Client: The target is a PIN domain-containing protein from Thermococcaceae.

Target sequence: MKVVLDTNVVLAALIKPEGLSALLIKALDGERLINFTSEDALDELTLKIGLLAEKGKISPGWEETLAHFLRGSEIVSPSTSFNLCRDPDDNKWLEISYEAGAGYILTWDDDLLSLRNEEKAVKLGNHEVKILKPLEFYREILKSKC

Starting minibinder: MEDYVEEFREMYRRAVEIKDRLGGSMSEEEAEAYGREAVEEAPRFFVKNFQEMSKSEKREIKLLLEELVDIMFQ

Consultant: Every structure and binding effect discussed here is computed, not measured.

Client: In the first round, is F46K+R59K an improvement or a regression?

Consultant: A large predicted regression, with no reliable pose. Binder F46, in helix 2, rests on target T46 and L70; binder R59, in helix 3, touches target E39, I75 and S77. Lysine keeps arginine's charge but probably suits the phenylalanine's greasy site poorly. The starting design remains the baseline.

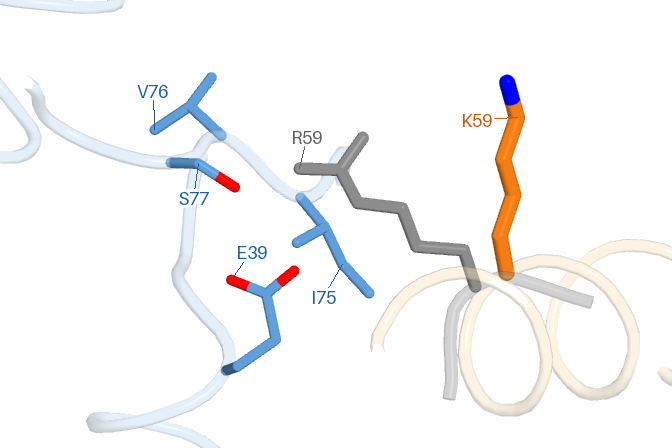
R59K overlaid on the baseline pose near target E39, I75 and S77, with the old side chain gray, the new orange and target residues blue. Throughout, dashed lines are the polar contacts of just the one model drawn; the text goes by what most predictions agree on, which may be fewer bonds.

Client: Suppose K58E+F73Q were present. Would binding be poorer?

Consultant: Yes, far poorer in the model, which finds no convincing complex. In binder helix 3, K58 forms a salt bridge with target D43 and touches E39, so glutamate might be repelled. Binder F73 also gives up the ring that lies against target E64 and H68. Either could be responsible.

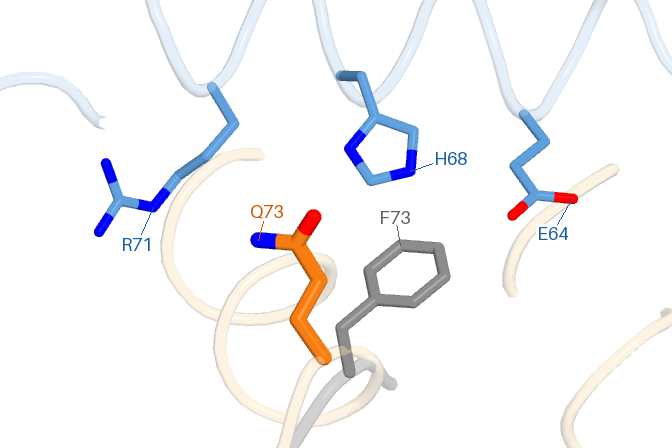
F73Q overlaid on the baseline pose near target E64, H68 and R71.

Client: How would you characterise V47S+K58V?

Consultant: Severely impaired predicted binding, again without a dependable pose. Binder V47, in helix 2, nestles against target I49 and W62, hydrophobic partners ill suited to serine. Valine at binder 58 cannot make a salt bridge, so both edits are suspects.

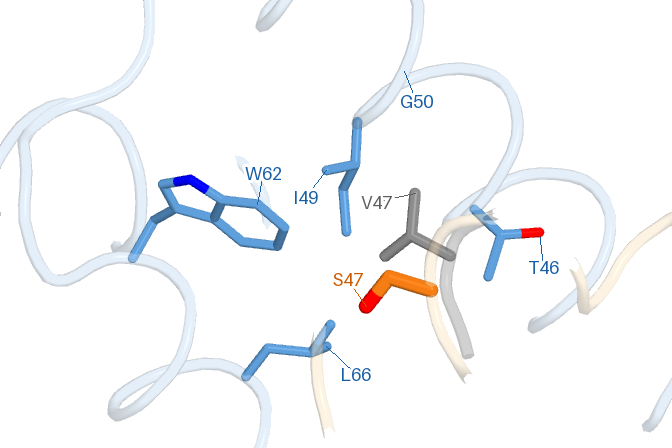
V47S overlaid on the baseline pose near target T46, I49 and W62.

Client: Which way does Q51K+K58Y push binding?

Consultant: Downward, by prediction. Binder Q51, in helix 2, meets target D43 and L47, while lysine only grazes D43. Binder Y58 finds target L42 and I75 but gives up the D43 salt bridge, and binder R59 loses its bridge to target E39. The new packing apparently fails to compensate.

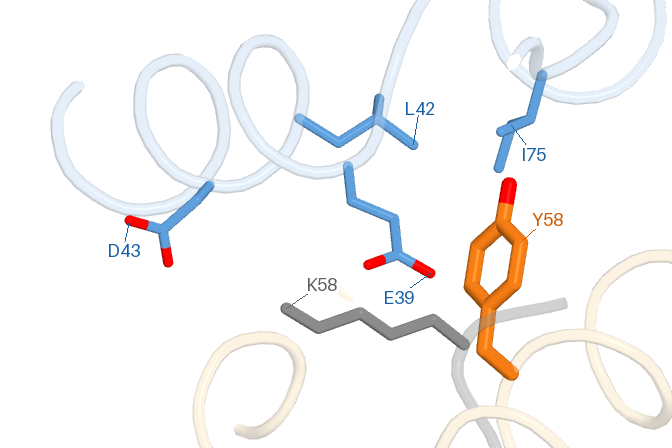
K58Y near target E39, L42, D43 and I75.

Client: Is it true that F50T+Q51L leaves binding unaffected?

Consultant: No, predicted binding drops sharply. Binder F50, in helix 2, spans target L42, D43 and T46, whereas threonine reaches only T46. Binder L51 keeps target D43 but loses L47. Reduced coverage of this target helix is a plausible cause.

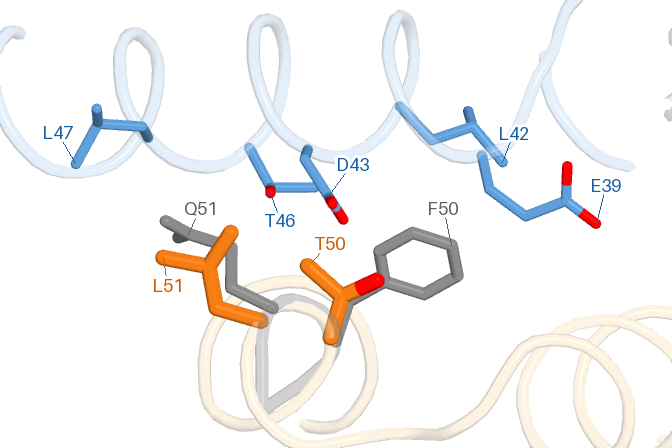
F50T+Q51L near target L42, D43, T46 and L47.

Client: What's the likely effect of K55Y+D70E?

Consultant: A predicted loss. In binder helix 3, Y55 preserves the lysine's contacts with target E39 and S77, and E70 keeps the salt bridge to target R71, though not the packing. Binder R59 loses its links to target E39 and S77, but other polar links form, so the contacts give no clear explanation.

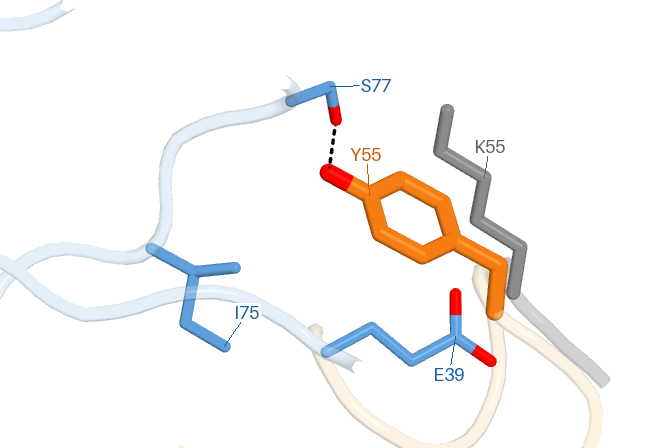
K55Y near target E39, I75 and S77.

Client: Is Q51P+R59Y a step up or down from the baseline?

Consultant: Neither; it is predicted to perform on par. Binder P51 sits against target T46 and L47, leaving D43. Binder Y59 cannot form a salt bridge, but still touches target E39 and I75 and hydrogen-bonds to S77, which may be enough. The baseline stays.

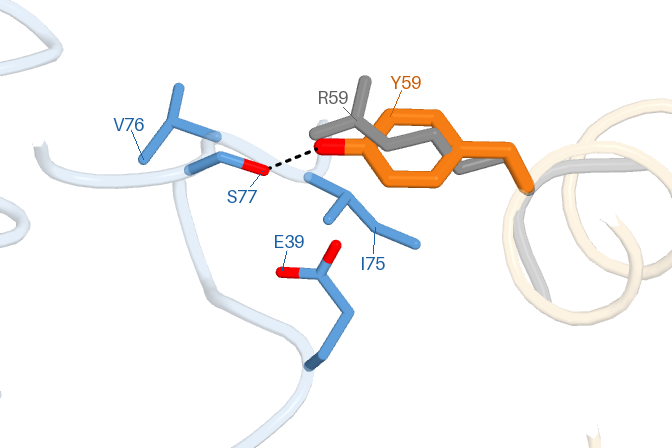
R59Y near target E39, I75, V76 and S77.

Client: Would E32R+R59Y make a poorer binder?

Consultant: No, about as good in the model, and neither edit is kept. Binder position 32, in helix 2, has no lasting target contact with either side chain. Binder Y59 repeats its contacts, suggesting that arginine's charge is replaceable there.

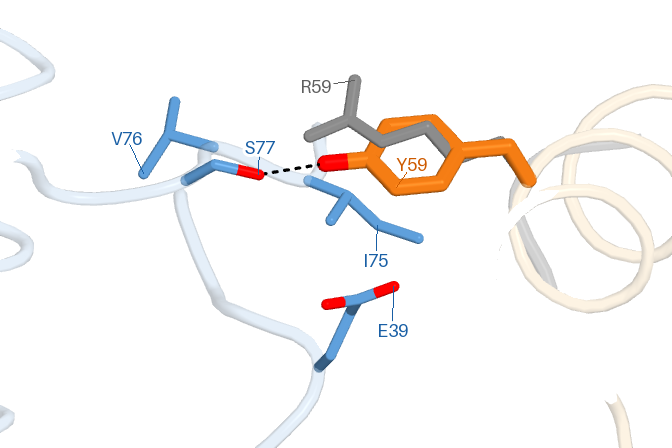
R59Y beside target E39, I75 and S77.

Client: Characterise the outcome of F46I+D70R.

Consultant: Predicted binding is badly impaired, and no pose is trustworthy. Isoleucine at binder 46 is hydrophobic but may not cover target T46 and L70 as the ring does. Arginine at binder 70 would face target R71, replacing attraction with repulsion. Their effects cannot be separated.

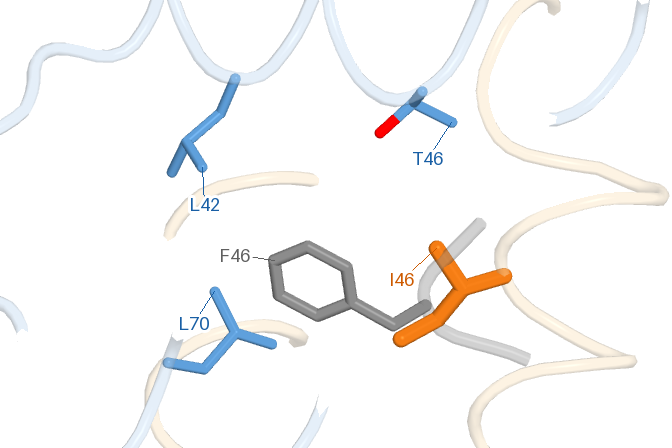
F46I near target L42, T46 and L70.

Client: In which direction does L65I+D70S move binding?

Consultant: Down, the model says. Binder position 65, in helix 3, touches target L70 before and after, but S70 loses the salt bridge and hardly reaches target R71. Binder K55, R59 and K62 each lose a contact too, suggesting a looser fit.

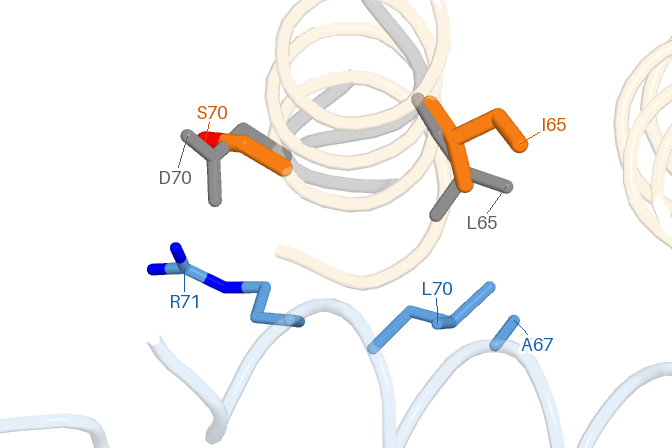
L65I+D70S near target A67, L70 and R71.

Client: Would F50K leave binding as it is?

Consultant: No, predicted binding falls steeply, with no credible pose. This single edit shows that binder F50 matters. Although target D43 is nearby, a positive charge seems no substitute for a ring that also covers target L42 and T46.

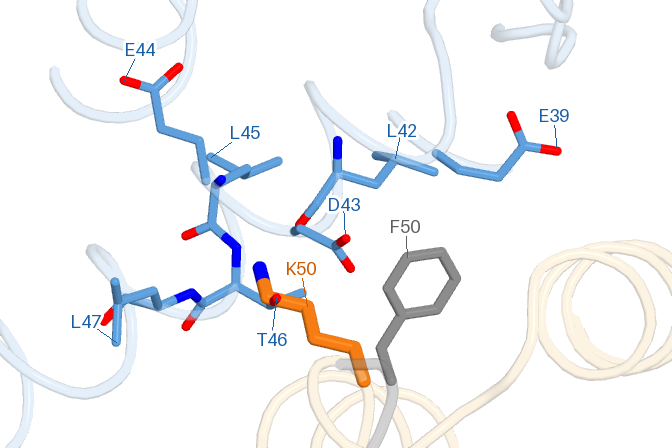
F50K overlaid on the baseline pose near target L42, D43 and T46.

Client: What should I expect from D70N?

Consultant: No real predicted change, so it is not adopted. Binder N70 only brushes target R71, and binder E66 loses contact with that arginine too. The salt bridge from binder 70 therefore looks dispensable.

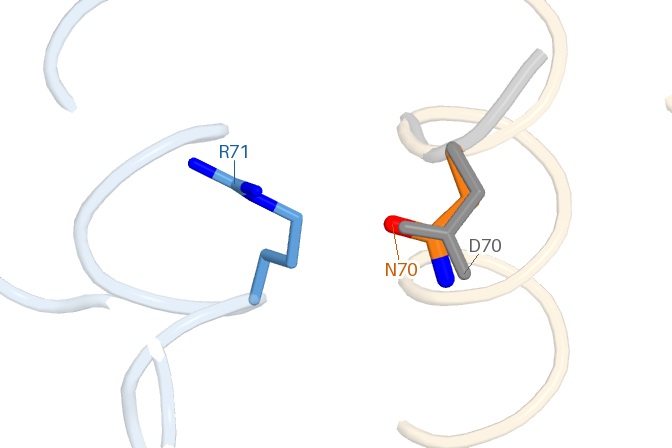
D70N near target R71.

Client: Is L65I alone an improvement or a regression?

Consultant: A predicted regression, so it could account for the loss with L65I+D70S. Isoleucine still touches target L70, while binder K55 again loses its hydrogen bond to target S77. Branching near the backbone may suit the helix less well, but the contacts don't settle it.

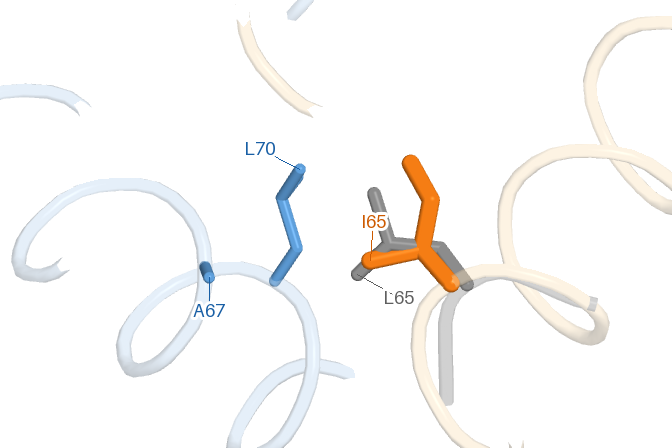
L65I near target A67 and L70.

Client: With R59L+V69W, would binding be poorer?

Consultant: Yes, poorer as modelled. Binder L59 keeps target I75 but loses E39 and S77, both of which tyrosine retained. In binder helix 3, W69 adds target L70 to valine's contacts with A67 and R71, yet binder E66 and D70 stop packing against that arginine. Lost polar contacts or crowding could explain it.

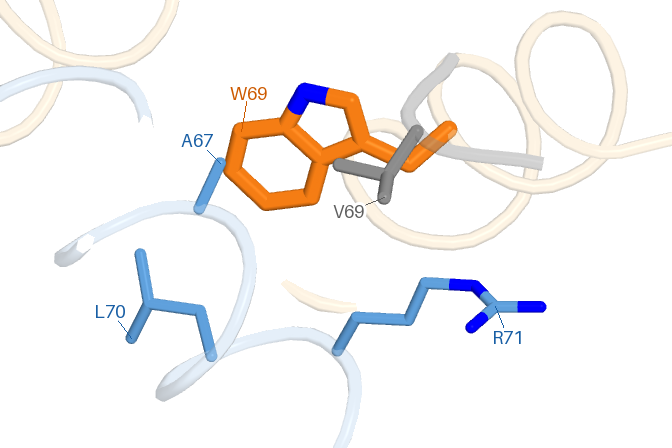
V69W near target A67, L70 and R71.

Client: How would you describe the outcome of F46Q?

Consultant: Greatly impaired predicted binding, with no well-defined complex. This isolates binder F46: polar glutamine presumably cannot replace the ring against target T46 and L70. The poor results of the pairs containing lysine or isoleucine here are consistent with a need for that ring.

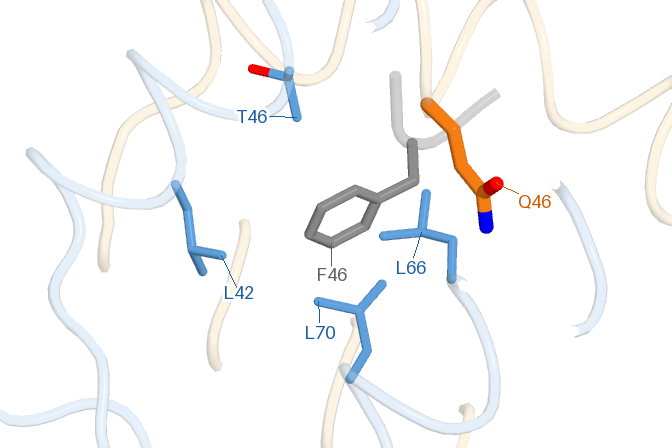
F46Q overlaid on the baseline pose near target T46, L66 and L70.

Client: Which way does E66D push binding?

Consultant: Upward in the predictions, making this the new baseline. Binder position 66, in helix 3, lies against target R71 with either acid. The shorter, less flexible aspartate might sit there more comfortably, but the unchanged contacts don't explain the gain.

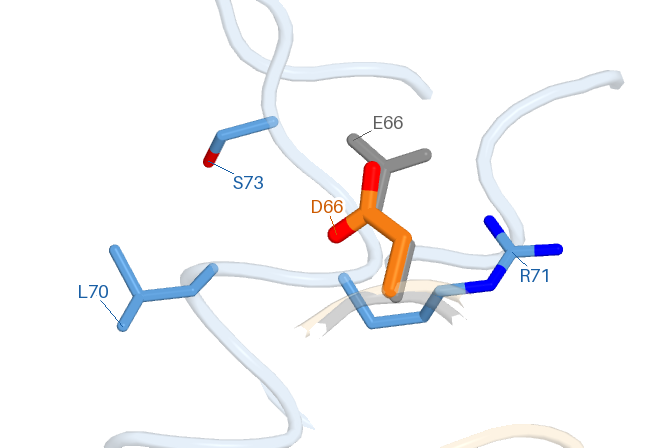
E66D near target L70, R71 and S73.

Client: Is it true that P43V+I61V leaves binding unaffected?

Consultant: No, predicted binding rises, and both edits are kept. In binder helix 2, P43 touches only target E63, while valine also reaches W62, L66 and A67. Binder V47 gains target T46, although binder L65 loses target L70. Binder 61, in helix 3, has no persistent target contact either way. Broader hydrophobic packing is a plausible reason, but neither edit is tested alone.

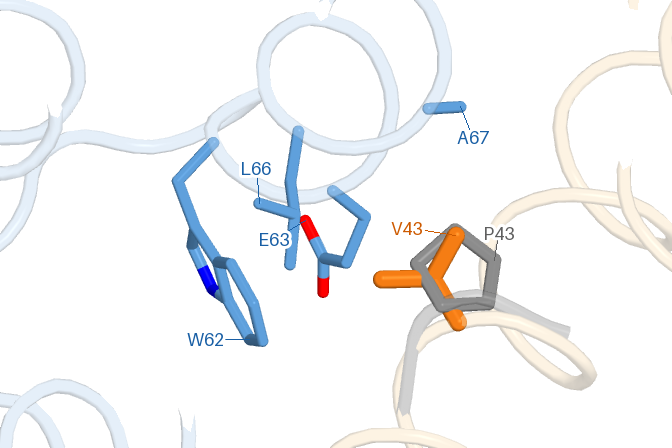
P43V near target W62, E63, L66 and A67.

Client: Which design is best overall?

Consultant: The one carrying P43V+I61V+E66D, predicted to bind far better than the start, with a confidently modelled interface.

Final sequence: MEDYVEEFREMYRRAVEIKDRLGGSMSEEEAEAYGREAVEEAVRFFVKNFQEMSKSEKREVKLLLDELVDIMFQ

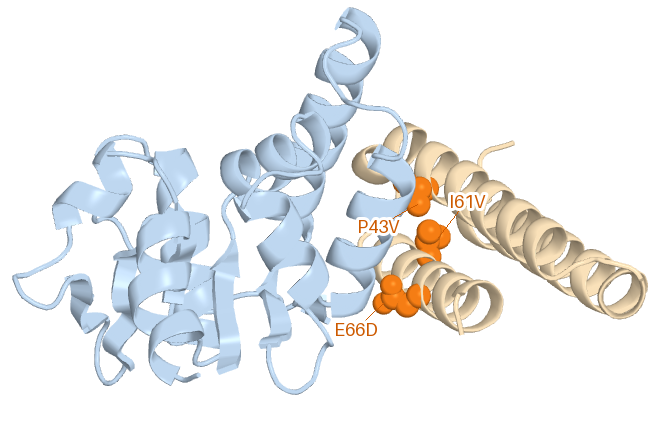
The final complex, with the target pale blue, the binder pale orange and side chains that differ from the start as orange spheres.

Client: What does this target want from a binder?

Consultant: The predictions favor a hydrophobic face on binder helix 2. The clearest evidence is for F46 against target T46 and L70, and F50 across target L42, D43 and T46. Binder V43 and V47 extend that face toward target W62, though their support comes from paired edits.

On binder helix 3, they favor keeping K58 beside the target's acidic E39 and D43, also on paired evidence. Binder 59 takes arginine or tyrosine, each able to touch target I75 and hydrogen-bond to S77. Leucine is preferred to isoleucine at binder 65. Facing target R71, aspartate beats glutamate at binder 66, while binder 70 accepts aspartate or asparagine.

Above all, the predictions argue against polar or charged replacements for binder F46 and F50. More tentatively, avoid an acid at binder 58 or a base at binder 70, where each would face its own charge on the target.